A nanobody against nuclear transport factor 2 from Spirurina

This site on nuclear transport factor 2 posed a problem of mixed chemistry: a largely helical surface on which nonpolar side chains lay among lysines and acids. A binder had to cover the former while accommodating the charges of the latter. All structures and binding outcomes described here came from computation, not experiment.

Target sequence: MSKLAVEDETACTAAKKFTDLFYDAVDRKRNKMNFLYTDGAMLVWNGNALRGVEIIAKFYDSLPNSTHTLESLDCQYIDSSDQARPLVVLAVGKVVLGQMTHAFTQTLVLTLEDEKYKILSDRFRFVD

Starting nanobody sequence: QVQLVESGGGLVQPGGSLRLSCAASRSISGLLSMGWYRQAPGKERESVASHDILRDTKYADSVKGRFTISRDNAKNTVYLQMNSLKPEDTAVYYCTTLELKGARESWGQGTQVTVSS

Folding the sequences together gives this model.
Amino acid sequence: MSKLAVEDETACTAAKKFTDLFYDAVDRKRNKMNFLYTDGAMLVWNGNALRGVEIIAKFYDSLPNSTHTLESLDCQYIDSSDQARPLVVLAVGKVVLGQMTHAFTQTLVLTLEDEKYKILSDRFRFVD
Amino acid sequence: QVQLVESGGGLVQPGGSLRLSCAASRSISGLLSMGWYRQAPGKERESVASHDILRDTKYADSVKGRFTISRDNAKNTVYLQMNSLKPEDTAVYYCTTLELKGARESWGQGTQVTVSS
Repeated sequence: MSKLAVEDETACTAAKKFTDLFYDAVDRKRNKMNFLYTDGAMLVWNGNALRGVEIIAKFYDSLPNSTHTLESLDCQYIDSSDQARPLVVLAVGKVVLGQMTHAFTQTLVLTLEDEKYKILSDRFRFVD
Repeated sequence: QVQLVESGGGLVQPGGSLRLSCAASRSISGLLSMGWYRQAPGKERESVASHDILRDTKYADSVKGRFTISRDNAKNTVYLQMNSLKPEDTAVYYCTTLELKGARESWGQGTQVTVSS
């Protein structure tokens, strides 16, 4: 059973800022995408699996020009016995990719790496 | 929770300089963003300068070219160098941070900057 729920308004404020920075980078600053992912991150983009931050960065460089519009966001910190709590973000919105508009959903799982939250797992899918 | 303490404000003549400091109670290396806001009497709080995890720095148009934000991760300190100060820069200046870990948004108590002859 999925436990993705927005339980803490304060937590989602920070998650929204991260997500805004993420889409700003995809749309206008693709050379900075590597700052946002862990070294061993996995991206699944419409079913295409990409492993590792360097492969993911090259993938974004190859995408057509994009404009993402975030319409809603849910987040949840996952309880952990360790110092770090993974953060799950579910984003829903629209993207203009090249000349086509798509509704999309994207799930990001962030974890701590060297005191910074970075994306460990990323799943993106058109939903239209 | 991270605590922020500003210092370095004061009274200065037009054209002068001040350097504001913001000491954080813990590491600032993992922040999503950090920055400075100001609030003049009778006005809304406005963003002055910010730095984010993408290494982008943004400044309000009114301070661009005169103010510089910087940080020293070893000292957990954020700075705002303020040059060529004008009377309209008079305000209480607040240090702010945003992080995913612990406290999400933190604000200092503010430090007064007054620019007058």

Residues are numbered sequentially along each chain, not by an antibody convention. Each round altered the current lead and was compared with it, and changes were carried forward only where stated.

Round 1. With E99D+R104S, predicted affinity increased, and the variant became the current lead. Before and after, CDR3 positions 99 and 104 only grazed target Ala14 and Thr10, respectively. Shorter side chains may have fitted this margin more easily, but the contacts revealed no cause.

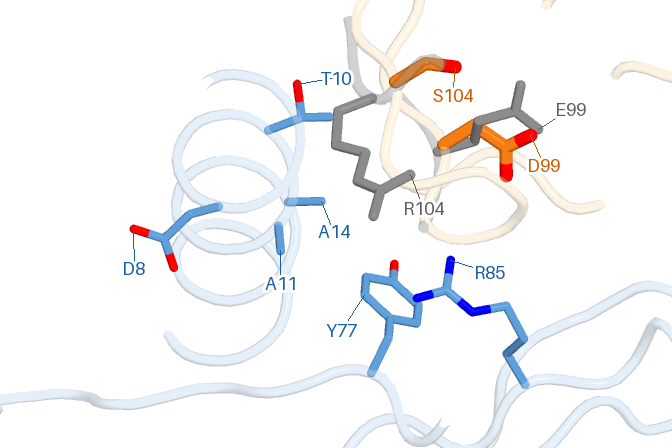
E99D+R104S near target Thr10, Ala11 and Ala14, with old side chains gray, new ones orange and target residues blue. Only one of the repeated predictions is pictured each time, with dashes for its possible hydrogen bonds; only those that persist from model to model count as bonds in the text.

Round 2. S33G+R55E made the nanobody a poorer binder in the model. CDR1 position 33 made no steady contact either way, and Glu55 in CDR2 lay against target Phe35 as arginine had. Binder Leu32 shifted from target Ala14 to Leu21, and binder Leu54 lost target Ala25. Glycine may have loosened CDR1, although its effect was not isolated.

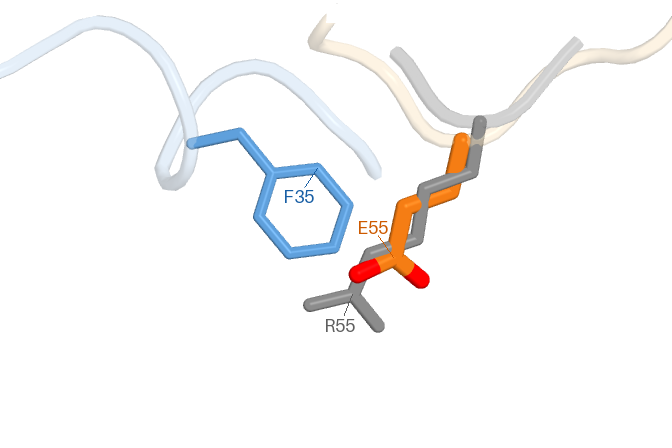
R55E beside target Phe35.

Round 3. For S104T, the computed verdict was an equivalent binder. Threonine lost serine's faint contact with target Thr10, and binder Leu32 again exchanged target Ala14 for Leu21. Either small hydroxyl side chain appeared acceptable here.

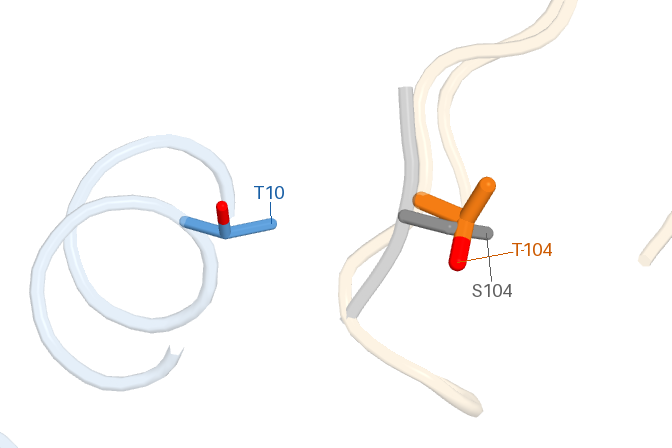
S104T near target Thr10.

Round 4. S29F+L100G was predicted to bind far more loosely, and no reliable complex was obtained. Ser29 in CDR1 had only brushed target Lys116, whereas Leu100 in CDR3 had rested against Ala14, Phe18 and Tyr117, with a backbone hydrogen bond to Tyr77. Removing the side chain from that nonpolar pocket was the likelier cause.

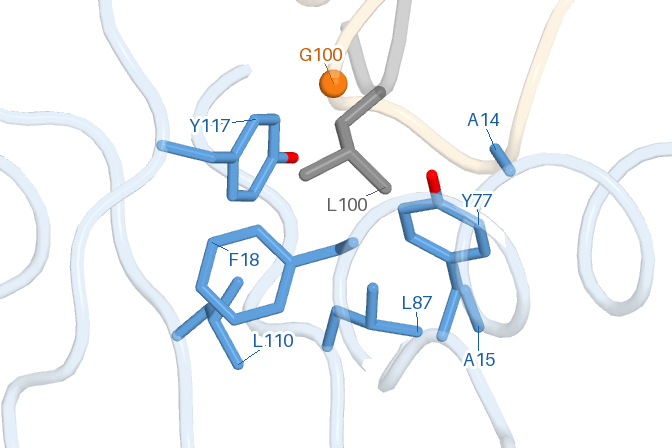
L100G overlaid on the earlier pose, with target Ala14, Phe18, Tyr77 and Tyr117.

Round 5. Variant I53T+R55P was modelled as a severely compromised binder with no dependable placement. In CDR2, Ile53 had covered target Phe18, Leu21 and Leu36, and Arg55 had met Phe35. Threonine would bring a hydroxyl into a hydrophobic patch, and proline could distort the loop; either might have sufficed.

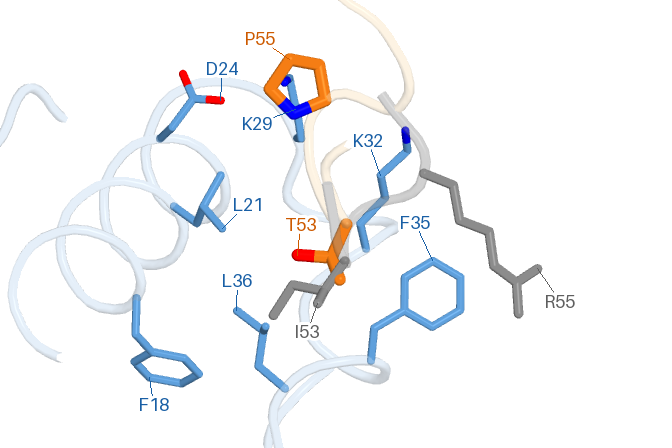
I53T+R55P overlaid on the earlier pose, with target Phe18, Leu21, Phe35 and Leu36.

Round 6. The predicted effect of D52L+L100M was strongly unfavorable, leaving the binding geometry uncertain. Asp52 in CDR2 had touched target Leu21, and binder Leu100 had occupied the pocket beside Phe18. Both replacements were hydrophobic, so that property alone was evidently insufficient; shape, or a structural role for the aspartate, may have mattered.

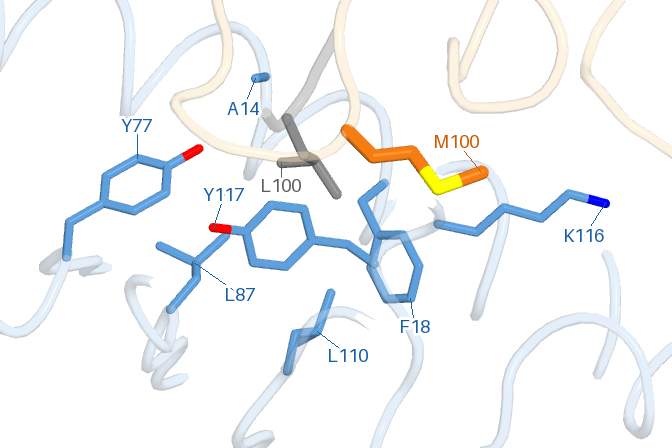
L100M overlaid on the earlier pose, with target Ala14, Phe18 and Tyr117.

Round 7. With R55E+K101R, computed affinity rose, and the variant became the current lead. Glu55 kept the contact with target Phe35. In CDR3, Lys101 had met target Tyr117 and formed a salt bridge with Glu115; arginine lacked that bridge here but lay against both Leu112 and Tyr117, plausibly helped by its broad, flat tip. Binder Ser104 settled onto target Thr10, while binder Ala103 left Tyr77. Having also appeared in round 2, R55E did not determine the outcome alone.

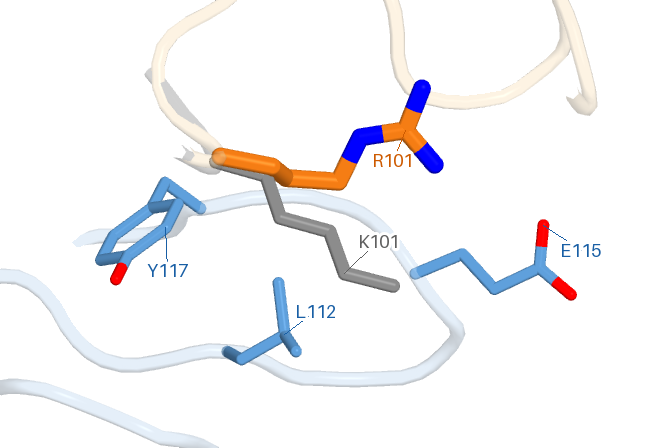
K101R with target Leu112, Glu115 and Tyr117.

Round 8. S29D+D56V gave a poorer predicted binder than the current lead. Binder position 29 traded a hydrogen bond to target Glu115 for a salt bridge with Lys116. In CDR2, Val56 still touched target Lys29 and Lys32 but could not form aspartate's salt bridges to them. That loss probably outweighed both the new bridge and relief from repulsion by target Asp24.

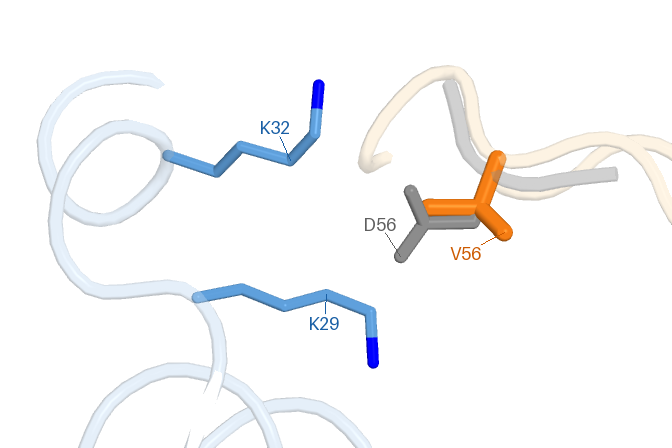
D56V with target Lys29 and Lys32.

Round 9. For L32Y+L54Q, the model indicated a greatly impaired binder and could not place it with confidence. Leu32 in CDR1 had contacted target Lys17, Phe18 and Leu21. Leu54 in CDR2 had nestled among Leu21, Ala25, Lys32 and Leu36, its backbone hydrogen-bonded to Lys32. Tyrosine may have been too bulky, or glutamine too polar.

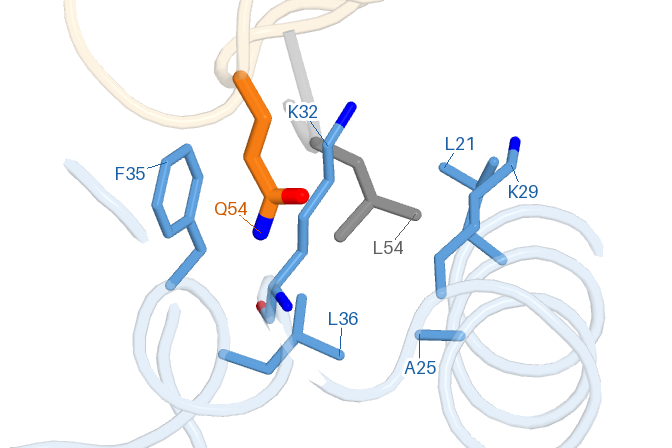
L54Q overlaid on the earlier pose, with target Leu21, Ala25, Lys32 and Leu36.

Round 10. E55W+S104A was expected to bind much more weakly and yielded no trustworthy complex. Binder Glu55 had leaned on target Phe35, and Ser104 on Thr10. An indole might not have fitted where flexible arginine and glutamate did, while alanine removed a hydroxyl; the two effects were not separated.

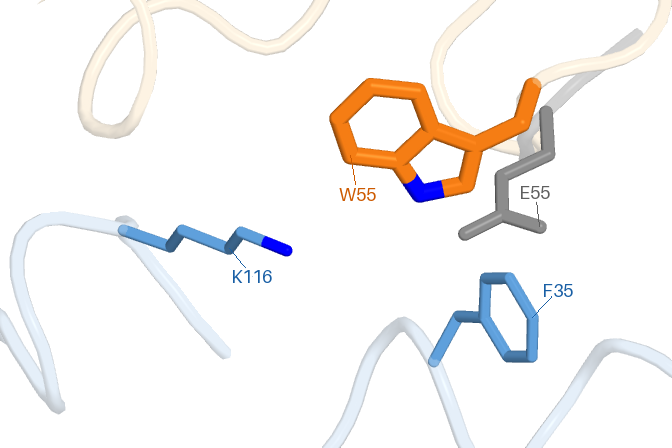
E55W overlaid on the earlier pose, with target Phe35 and Lys116.

Round 11. Variant S29M+L54I behaved in the calculation as a much weaker binder. Binder Met29 lost serine's hydrogen bond to target Glu115. Ile54 gained target Phe35 but lost Ala25 and the backbone hydrogen bond to Lys32, and its neighbor Ile53 lost target Leu36. Branching closer to the backbone may have unseated CDR2.

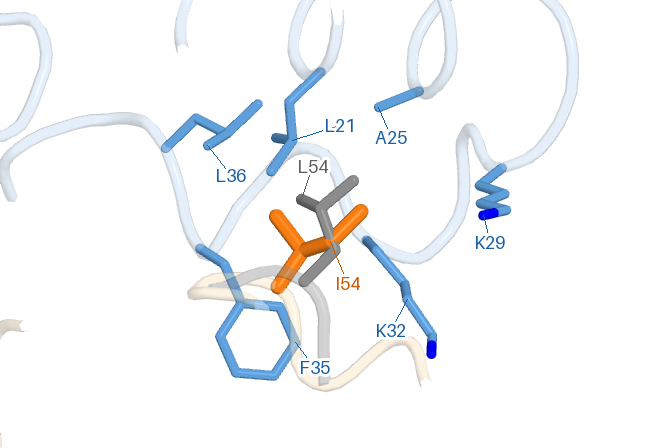
L54I with target Leu21, Ala25, Lys32, Phe35 and Leu36.

Round 12. The computed effect of R101P was strongly unfavorable, with no reliable binding mode. This single change removed the long side chain that had reached target Leu112 and Tyr117. Proline also eliminated the positive charge and may have bent CDR3 immediately beside binder Leu100.

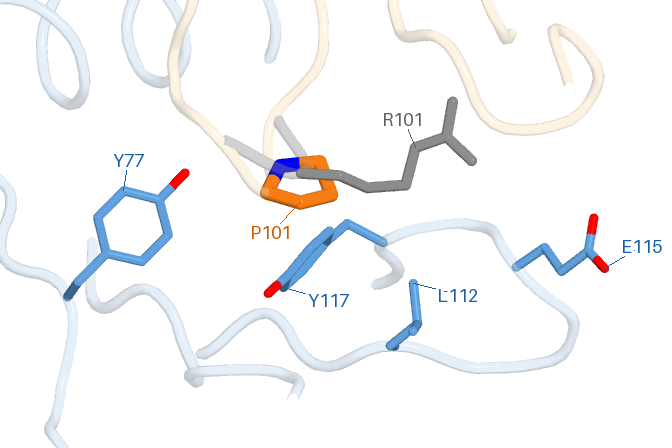
R101P with target Leu112, Glu115 and Tyr117.

Round 13. With S27Y+L100R, predicted affinity fell sharply and the placement became uncertain. Ser27 in CDR1 had hydrogen-bonded to target Glu115, and binder Leu100 had sat among Ala14, Phe18 and Tyr117. Burying a charge there would be costly, although the bulky tyrosine could also have contributed.

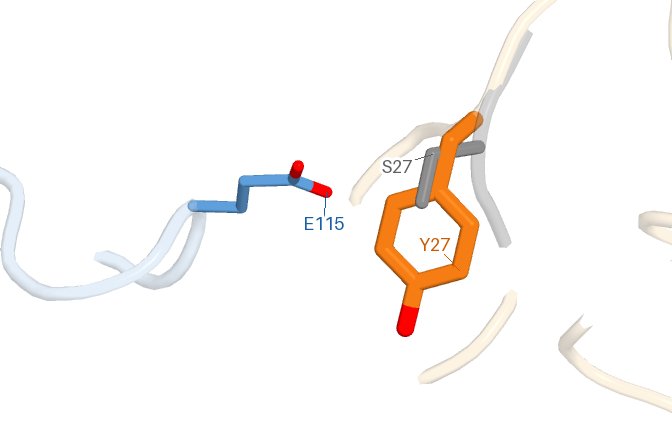
S27Y overlaid on the earlier pose, with target Glu115.

Round 14. L31A+S33T made a better binder in the model and became the current lead. CDR1 position 31 stayed clear of the target, while Thr33 reached target Lys17, perhaps through its added methyl group. Binder Leu100 gained target Leu87. The improvement came despite lost contacts from binder Ser27 to Glu115, Leu54 to Lys32 and Ser104 to Thr10, and could not be assigned to either change.

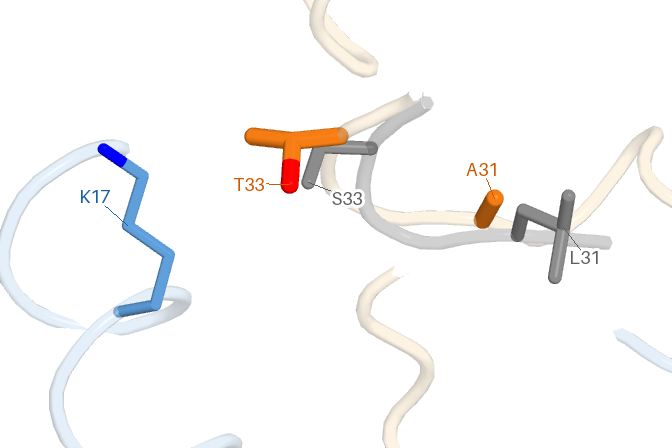
L31A+S33T with target Lys17.

Round 15. For S29L, the predicted verdict was no appreciable difference. Leucine, like serine, only skimmed target Lys116, and the return of the Ser27 and Leu54 contacts lost in round 14 brought no clear benefit. This tolerance pointed toward the accompanying changes as causes in rounds 4 and 11.

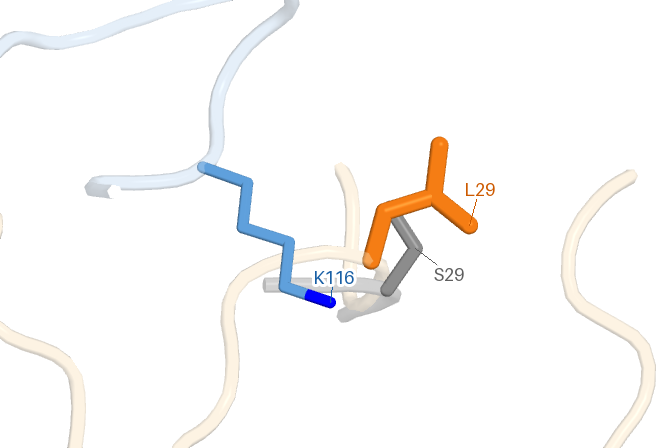
S29L near target Lys116.

Round 16. A103P was predicted to bind more tightly and became the current lead. Ala103 in CDR3 had touched target Ala11 and shared a backbone hydrogen bond with Ala14. Proline made no steady contact, while binder Ile53 gained target Leu21. A stiffer CDR3 was a possible explanation, since the local contacts supplied none.

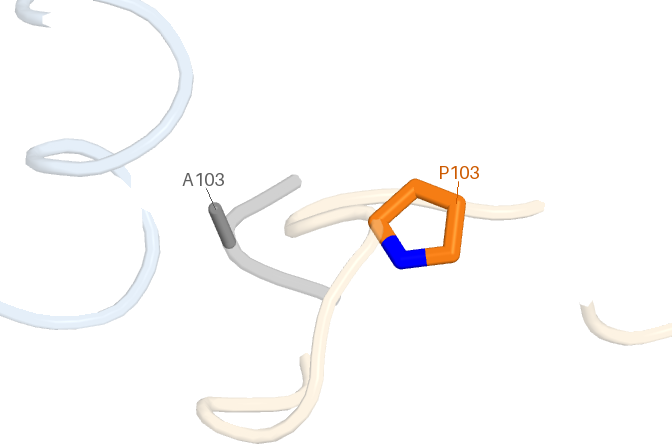
A103P, with the previous binder overlaid on the new pose.

Round 17. Variant D52S+L100I was modelled as a badly compromised binder without a credible placement. Binder Asp52 had adjoined target Leu21, and Leu100 had contacted Ala14, Ala15, Phe18, Leu87 and Tyr117. The pocket may have distinguished leucine from its isomer, but, as in round 6, Asp52 was lost simultaneously.

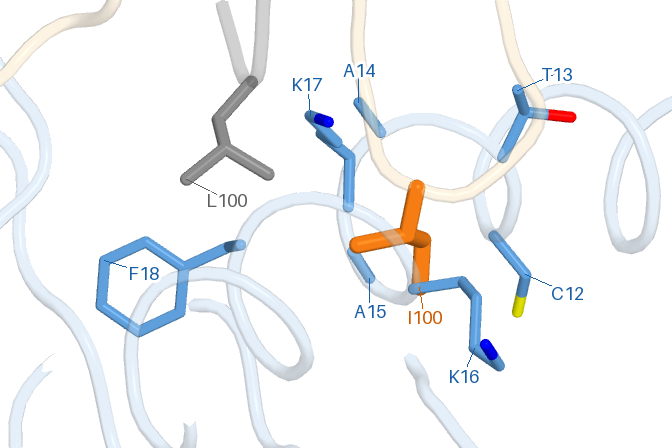
L100I overlaid on the earlier pose, with target Ala14, Ala15 and Phe18.

Round 18. The predicted effect of S29G was neutral. Glycine retained serine's marginal contact with target Lys116, again suggesting that this CDR1 side chain contributed little.

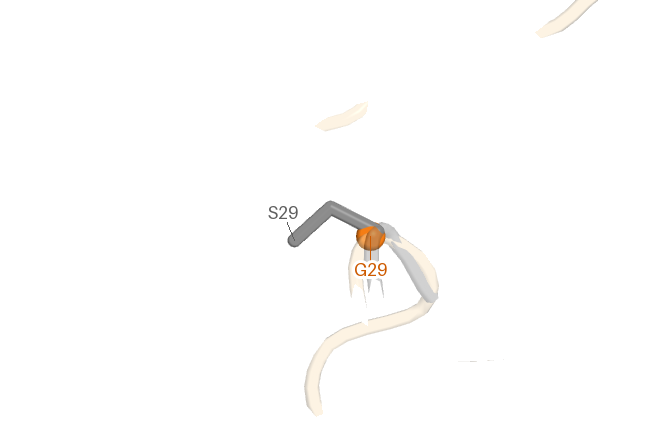
Close-up of S29G.

The best design was the round 16 lead, carrying L31A+S33T+R55E+E99D+K101R+A103P+R104S. It was predicted to bind far better than the starting nanobody, with a confidently modelled interface. In that model, binder Arg101 formed a salt bridge with target Glu115, and binder Ser104 hydrogen-bonded to the backbone of target Thr10 and Ala14.

Final sequence: QVQLVESGGGLVQPGGSLRLSCAASRSISGALTMGWYRQAPGKERESVASHDILEDTKYADSVKGRFTISRDNAKNTVYLQMNSLKPEDTAVYYCTTLDLRGPSESWGQGTQVTVSS

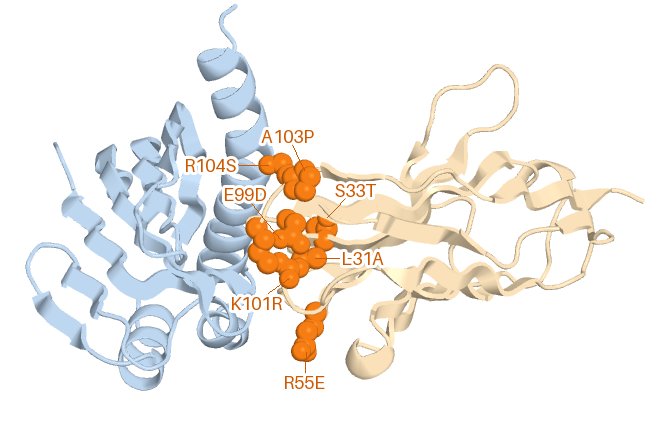
The final complex, with the target pale blue, the binder pale orange and side chains differing from the start as orange spheres.

Overall, the predictions favored an aliphatic core: binder Leu32, Ile53 and Leu54 across target Phe18, Leu21 and Leu36, and Leu100 in the pocket bounded by Ala14, Phe18, Leu87 and Tyr117. Around it, they favored Asp56 facing target Lys29 and Lys32, a long cation at 101 toward Glu115 and Tyr117, Thr33 against Lys17, and a small hydroxyl side chain at 104. Proline was favored at 103, whereas position 29 accepted serine, leucine or glycine. The predictions argued against proline at 101, proline or tryptophan at 55, losing Asp52 or Asp56, and making the core residues polar or differently shaped. Except for proline at 101, these cautions rested on paired changes, so individual blame remained an inference.